# Side-chain recognition in a minibinder for a DUF3006 protein

The target is a DUF3006 domain-containing protein from a Bacillota bacterium.

Target sequence: MYYSFEHFEKDTAVLEDDEENRVLVPRALLPSEVKTGDVFTREGKAYRFAPQETERRREAVRRLQQKLRKRK

Starting minibinder sequence: SAARQRRFEAHVDEILAKMEGAPSREAMLEVVVDSVVDKLSEISLELAKLEYLDLVLDRVEEATKSPEIAARLAEGEEPFVDELLDRIEERMQ

Predicted starting complex, target first:
């Protein structure tokens, strides 16, 4: 199960899981430099950054943006 | 995710049904643009927005190849999908 970071709301991090559930996590449990779209796995009560899945998803964004540009 | 993809496919099936029922090219554009813009406003993650949009455009493009729909689109000078994307981009500004 992967969790995507969306944004902070005060002391809460808002994540979305792979089933589109909103997951609220204390801000302190995530790196302070986390960016929208950074992907995590859950290990117990901790969240671990998933760099390979994050990069895979960012590459997918780039590919889809390029595909849209080519449609014109 | 597999669950998200299934929900997107279901929404796109609804759009295609509305498109098939529309009496003209302009009516098709209107129902598709309205439905897509409404759905995009509900999605927060950029990857998910792009996945949904890519799915819609691919499915609509394939649907325009059917003889029944193609006949209704013959009055347009621009490819239907190109006009559709232009209108969606204007609405999302």
């Amino acid at each position: 199960m992967y969790y995507s970071f969306e944004h902070f709301e005060k002391d809460t991090a808002v994540l979305e899981d792979d089933e589109e559930n909103r997951v609220l996590v204390p801000r302190a449990l995530l790196p302070s430099e986390v960016k929208t779209g950074d992907v995590f796995t859950r290990e117990g009560k901790a969240y671990r950054f998933a760099p390979q899945e994050t990069e895979r998803r960012r590459e997918a964004v780039r590919r889809l943006q390029q595909k849209l540009r080519k449609r014109k | 995710s597999a669950a998200r993809q299934r929900r997107f496919e279901a929404h796109v099936d609804e759009i295609l049904a509305k498109m098939e029922g529309a009496p003209s090219r302009e009516a098709m554009l209107e129902v598709v643009v309205d439905s897509v813009v409404d759905k995009l406003s509900e999605i927060s993650l950029e990857l998910a927005k792009l996945e949904y949009l890519d799915l819609v455009l691919d499915r609509v493009e394939e649907a325009t190849k059917s003889p029944e729909i193609a006949a209704r689109l013959a009055e347009g000078e621009e490819p239907f999908v190109d006009e559709l994307l232009d209108r969606i981009e204007e609405r999302m500004q």

Every structure and binding outcome described here comes from computation rather than experiment.

## Design 1: L57Q

The binder bearing L57Q is predicted to underperform the running best, which at this point is the starting design. Leu57, in the binder's third helix, rests against the target's Arg71. Glutamine keeps that contact, but the neighboring Asp58 loses its salt bridge to the arginine. New contacts from the binder's Val81 and Asp82 to Arg71, and from Ser44 to the target's Glu16, do not compensate. Arginine has a hydrocarbon stem beneath its charged tip, and a nonpolar side chain may cover that stem better than an amide does. Leu57 stays.

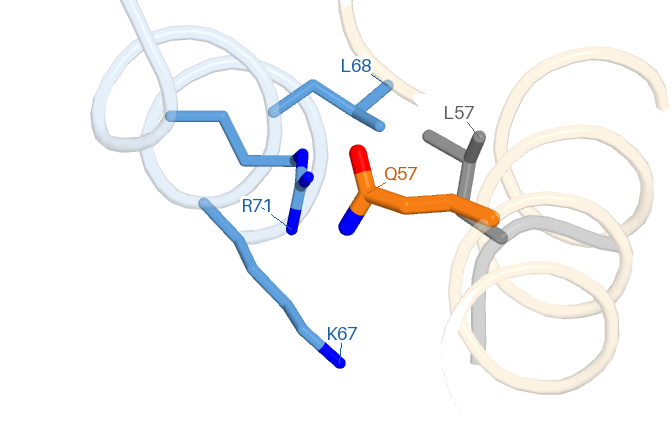
L57Q is shown with the target's Lys67, Leu68 and Arg71, with the old side chain in gray, the new one in orange and target residues in blue. In every panel, a dashed line is a polar contact in that particular model; the text goes by what most predictions agree on, which may be fewer bonds.

## Design 2: R4N

What R4N does to predicted binding is leave it about as it is. Arg4, in the binder's first helix, lies against Glu20 on a target strand, and the shorter, neutral asparagine hardly reaches it. Elsewhere, the binder's Ser44 gains a hydrogen bond to Glu16 and its Asp54 a salt bridge to Arg71. Either the Arg4 contact is worth little or these gains offset its loss. The substitution is not kept.

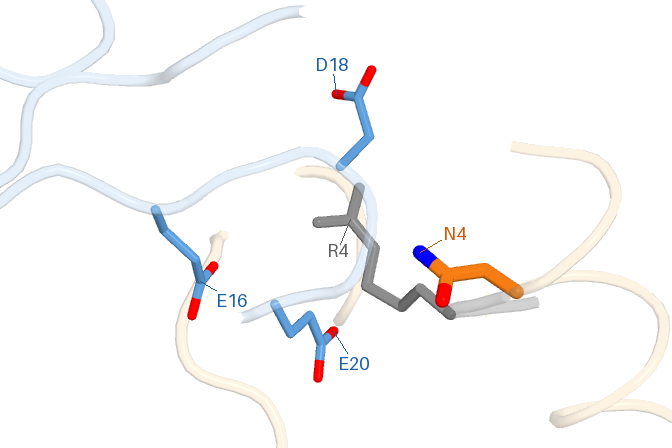
R4N is shown with the target's Glu16, Asp18 and Glu20.

## Design 3: E89D

In the E89D variant, modelled recognition of the target is about equal to that of the running best. Glu89, in the binder's fifth helix, forms a salt bridge with the target's loop residue Lys72. Aspartate has the same charge but is one methylene shorter, and it makes no lasting contact. Meanwhile, the binder's Arg4 pairs with Glu20 and its Ser44 touches Glu6. The bridge to Lys72 appears dispensable, as solvent-exposed ion pairs often are. Glu89 is retained.

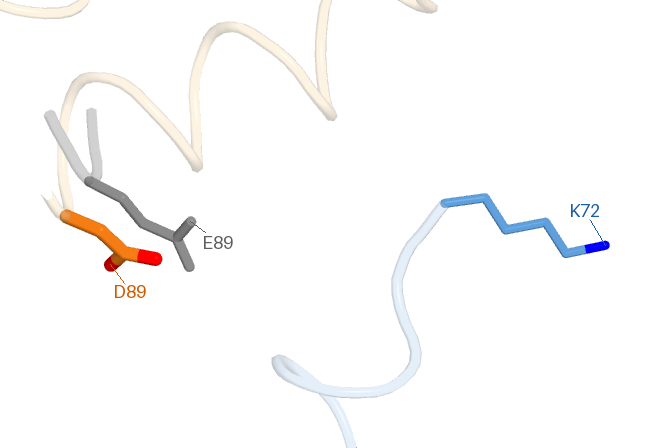
E89D is shown with the target's Lys72.

## Design 4: E61Q

The likely effect of E61Q is that binding gets neither stronger nor weaker. Glu61, in the binder's third helix, forms a salt bridge with the target's Arg71. Glutamine is similar in shape but uncharged, and the contact disappears. The binder's Asp54 now pairs with Arg71, which suggests that nearby acids can stand in for one another around this flexible side chain. The running best is unchanged.

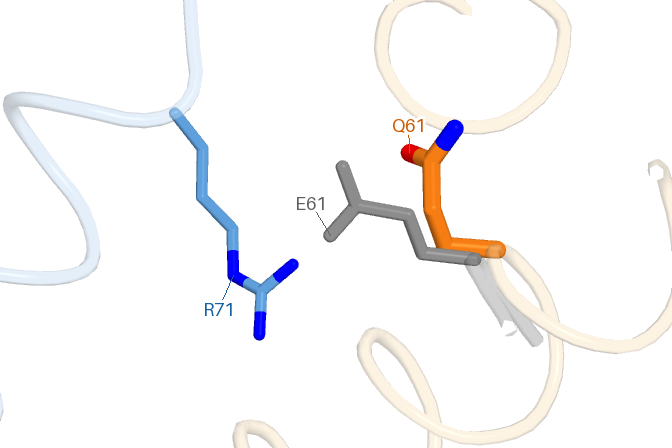
E61Q is shown with the target's Arg71.

## Design 5: L47F

The binder bearing L47F is predicted to underperform the running best by a wide margin. Leu47, early in the binder's third helix, nestles against Arg57, Ala60 and Val61 on the target's helical surface. The arginine stem and the small nonpolar side chains offer a hydrophobic seat. With phenylalanine, the binder cannot be placed reliably on the target, so there are no new contacts to interpret. A rigid aromatic ring plausibly fits this seat poorly. Leu47 stays.

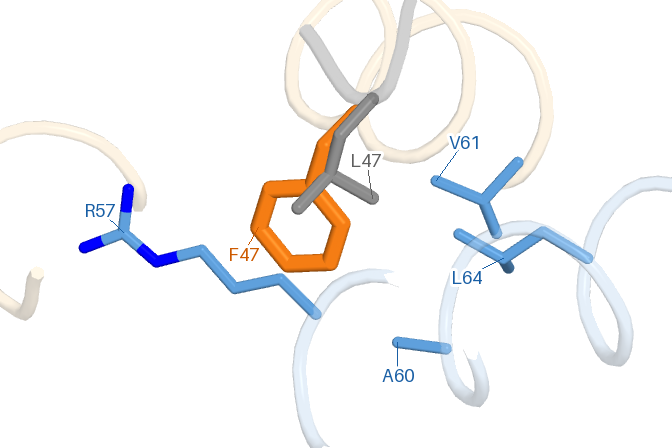
L47F is shown with the target's Arg57, Ala60, Val61 and Leu64.

## Design 6: L50V

What L50V does to predicted binding is weaken it. Leu50 sits one helical turn beyond the binder's Leu47 and touches the target's Val61, Leu64 and Gln65. Valine keeps Val61 and Leu64 but falls short of Gln65. New contacts from the binder's Arg4 to Glu16 and from Ser44 to Glu6 do not rescue it. Besides being shorter, valine branches at its β-carbon, which is unfavorable in a helix and may account for the decline. The substitution is dropped.

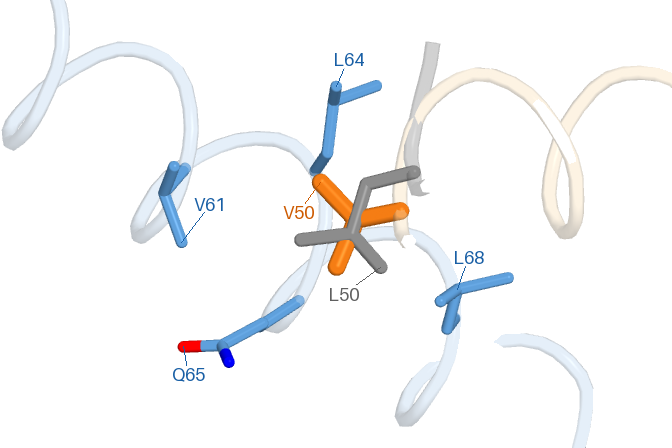
L50V is shown with the target's Val61, Leu64, Gln65 and Leu68.

## Design 7: L47M

In the L47M variant, modelled recognition of the target is far poorer than in the running best. Methionine is hydrophobic and close to leucine in volume, yet leucine's fit against the target's Arg57, Ala60 and Val61 gives way to a complex with no dependable arrangement. Together with L47F, this suggests that hydrophobicity is not enough and that the site favors leucine's forked shape. Leu47 is retained.

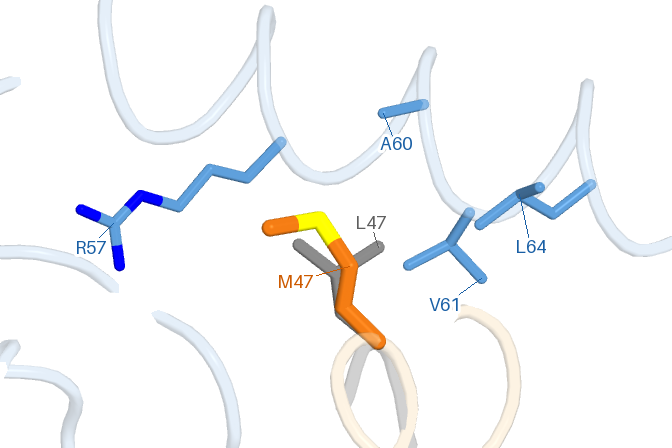
L47M is shown with the target's Arg57, Ala60, Val61 and Leu64.

## Design 8: L50W and E61R

The likely effect of L50W with E61R is that binding gets neither stronger nor weaker. Trp50 preserves leucine's contacts with the target's Val61, Leu64 and Gln65 and extends to Leu68. The binder's new Arg61 gives up the salt bridge to Arg71, whose charge it now shares, and Leu57 and Asp58 also lose hold of that residue. Polar contacts appear from the binder's Arg4 to Glu20, Ser44 to Glu16 and Glu89 to Arg69.

Position 50 seems to have room for a large ring, but a gain there could be masking a loss around Arg71. Neither substitution is carried forward.

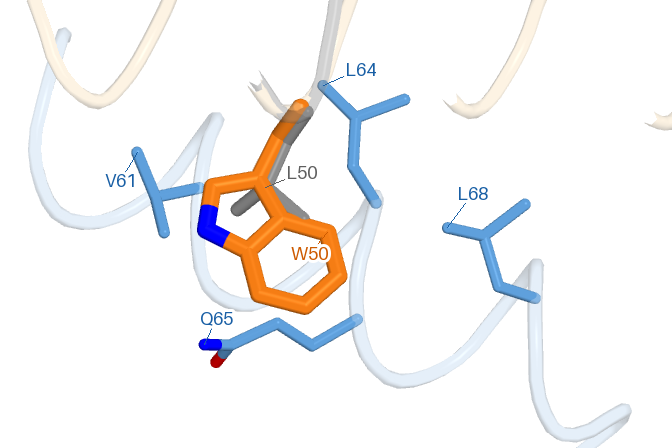
L50W is shown with the target's Val61, Leu64, Gln65 and Leu68.

## Design 9: D58E

The binder bearing D58E is predicted to perform like the running best. Asp58, in the binder's third helix, forms salt bridges with the target's Lys67 and Arg71. The longer glutamate only grazes Arg71, while the binder's Ser44 picks up a contact with Glu6. Keeping a charge does not guarantee keeping its pairings, although these particular pairings seem to matter little. Asp58 stays.

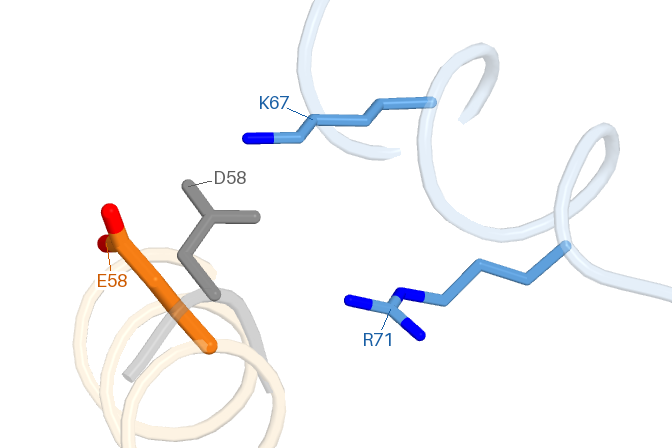
D58E is shown with the target's Lys67 and Arg71.

## Design 10: K39V and D82Q

What K39V and D82Q together do to predicted binding is strengthen it. Position 39, in the binder's second helix, has no persistent target contact as either lysine or valine. In the fifth helix, Asp82 only brushes the target's Arg71, whereas the longer Gln82 settles against Lys72. The binder's Asp54 also gains a salt bridge to Arg71.

The new glutamine contact may help, but valine could act indirectly through the binder's fold, so neither can be credited alone. Both are carried forward in the new running best.

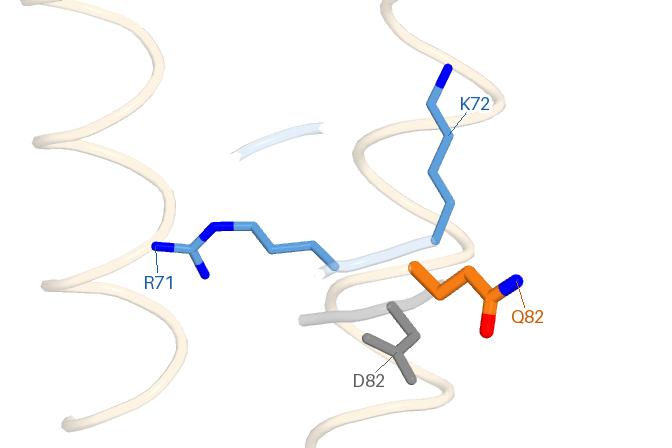
D82Q is shown with the target's Arg71 and Lys72.

## Design 11: L45Q

In the L45Q variant, modelled recognition of the target is improved over the running best. Leu45, in the loop before the binder's third helix, lies against Ser4, Glu6 and Glu16 on the target's strands. Glutamine narrows this contact to Glu16 and adds a hydrogen bond to it, while the binder's Ser1 loses touch with Asp18.

The gain probably reflects a better chemical match. Leucine screens these polar groups from water without offering them a partner, whereas an amide can donate a hydrogen bond to a carboxylate. Gln45 joins the running best.

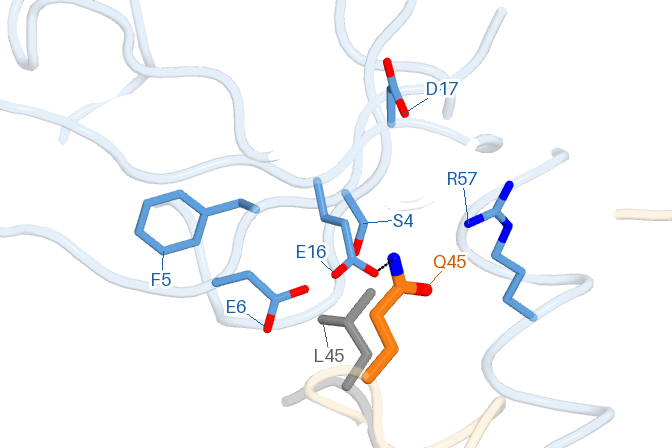
L45Q is shown with the target's Ser4, Phe5, Glu6, Glu16, Asp17 and Arg57.

## Design 12: A48P, E51Q, L57M and D86Y

The likely effect of combining A48P, E51Q, L57M and D86Y is that binding gets stronger. Met57 keeps leucine's contact with the target's Arg71 and adds a hydrogen bond involving the backbone. Unlike the glutamine tried here earlier, methionine remains nonpolar, which may suit the arginine stem.

The other substitutions show little at the interface. Position 51, in the binder's third helix, skims the target's Leu64 both before and after. Position 48 in that helix and position 86 in the fifth make no sustained target contact with either side chain. They could still influence the binder's shape, so the gain belongs to the set. All four enter the running best.

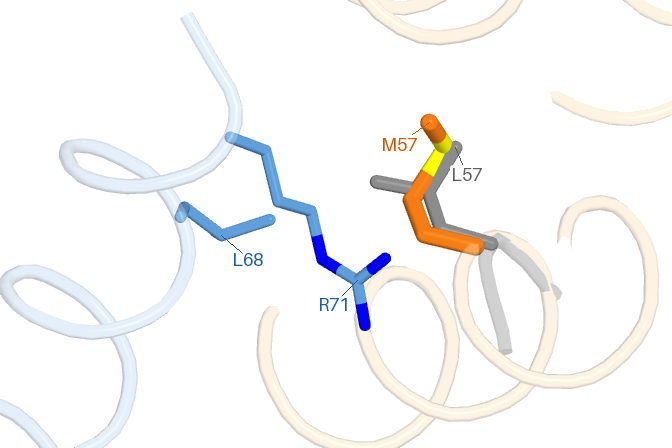
L57M is shown with the target's Leu68 and Arg71.

## Design 13: L47I, L50A, E61Q and E89Q

The binder bearing L47I, L50A, E61Q and E89Q is predicted to underperform the running best severely. The substitutions alter the leucines that cover the target's helical surface from Arg57 to Gln65, and neutralize the acids paired with Arg71 and Lys72. No trustworthy bound structure emerges.

Earlier designs tolerate losing either salt bridge but not replacing Leu47, so isoleucine, with its branch nearer the backbone, is a reasonable suspect. This design cannot separate it from the other changes or their combined cost. None is kept.

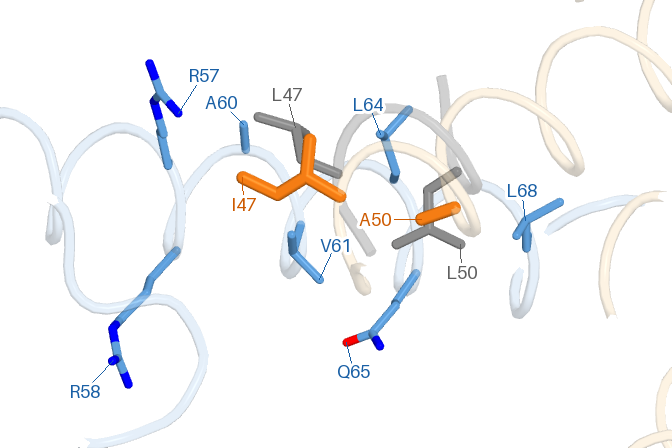
L47I and L50A are shown with the target's Arg57, Arg58, Ala60, Val61, Leu64, Gln65 and Leu68.

## Design 14: E46K and L47G

What E46K and L47G do to predicted binding is weaken it greatly. Glu46, in the binder's third helix, touches the target's Val61 and forms a hydrogen bond with Gln65; lysine keeps only the Val61 contact. Gly47 has no side chain to fill the seat formed by Arg57, Ala60 and Val61, and it makes only glancing contact with Val61 and Leu64. The vacated seat, glycine's tendency to loosen helices and the lost hydrogen bond may all contribute. Both substitutions are discarded.

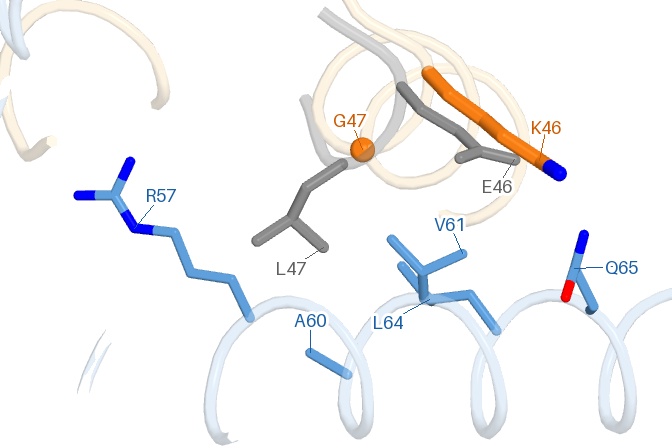
L47G and E46K are shown with the target's Arg57, Ala60, Val61, Leu64 and Gln65.

## Design 15: S44D and G76V

In the variant with S44D and G76V, modelled recognition of the target is much poorer than in the running best. The binder's loop residue Ser44 forms hydrogen bonds with the target's Glu6 and Glu16. Aspartate still touches Glu6 and gains a salt bridge to Arg22, but it puts a negative charge close to both glutamates. The binder's Asp58 also loses its bridge to Lys67.

Repulsion is a plausible cause. However, although loop position 76 stays clear of the target, replacing its flexible glycine with valine could strain the binder. Neither change is kept.

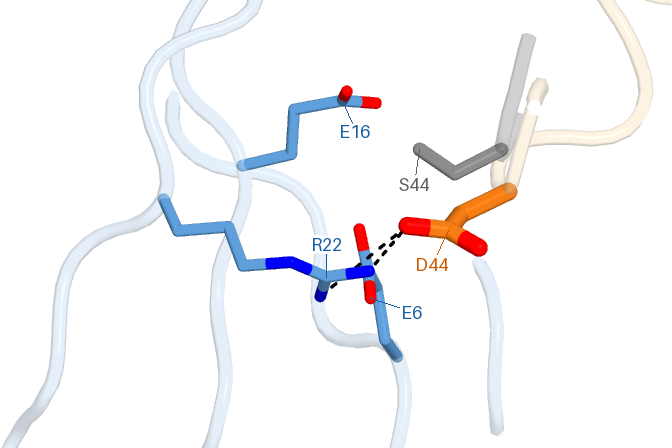
S44D is shown with the target's Glu6, Glu16 and Arg22.

## Design 16: L50A

The likely effect of L50A is that binding gets neither stronger nor weaker. Alanine keeps the contact with the target's Leu64 but gives up Val61 and Gln65. The binder's Gln45 and Glu46 also lose their close packing with Glu16 and Val61, respectively.

Contacts alone do not explain why alanine is tolerated when the larger valine is not. Alanine's greater suitability for helices is one possibility, though the two are tested in different backgrounds. The result also suggests that L50A by itself does not account for the outcome of design 13. Leu50 stays.

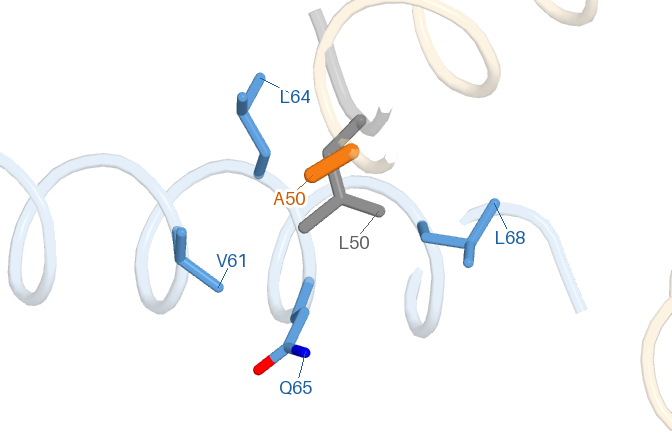
L50A is shown with the target's Val61, Leu64, Gln65 and Leu68.

## The final design

The best design overall is design 12, which carries K39V, L45Q, A48P, E51Q, L57M, D82Q and D86Y. It is predicted to bind far better than the starting design, and its interface is modelled with confidence.

Final sequence: SAARQRRFEAHVDEILAKMEGAPSREAMLEVVVDSVVDVLSEISQELPKLQYLDLVMDRVEEATKSPEIAARLAEGEEPFVQELLYRIEERMQ

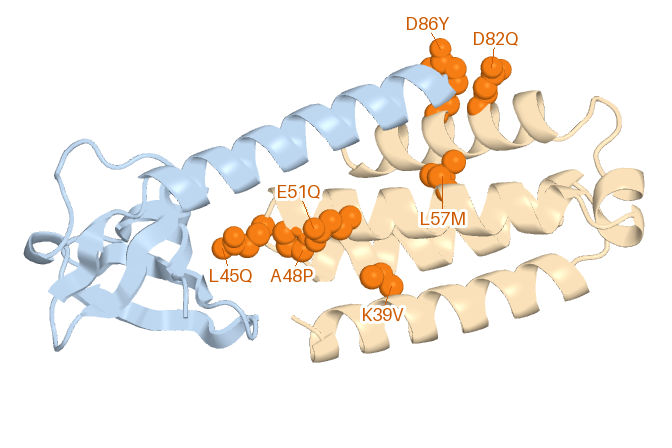
The whole final complex is shown with the target in pale blue, the binder in pale orange and the side chains that differ from the start as orange spheres.

## What this target wants from a binder

The predictions favor a hydrophobic stripe laid along the target's helical surface. The binder's Leu47 appears to anchor it against Arg57, Ala60 and Val61. Phenylalanine and methionine are each very costly there, as are the combinations containing isoleucine or glycine. Leu50, Leu53 and Leu85 cover Leu64, Leu68 and their neighbors, although positions 53 and 85 are never varied. Position 50 is more forgiving than 47, accepting alanine and, alongside another change, tryptophan, but valine is best avoided. At binder position 57, the predictions prefer leucine or methionine to glutamine against the target's Arg71.

Facing the target's Glu6 and Glu16, the predictions favor neutral polar side chains: serine at binder position 44 and glutamine at 45. The glutamine is the only substitution shown to help on its own, although its hydrogen bond is not a steady feature of the final model. A negative charge at 44 looks risky. Glu46, with its hydrogen bond to the target's Gln65, is worth preserving.

Around these sites, the binder's Asp54, Asp58, Glu61 and Glu89 meet the target's basic Lys67, Arg71 and Lys72, and Gln82 rests against Lys72. The binder's Arg4 and Arg7 pair with the target's Glu20. Single changes at binder positions 4, 58, 61 and 89 barely alter predicted binding, so the predictions favor keeping this general charge complementarity while giving priority to the fit of Leu47 and the polar match at Glu16.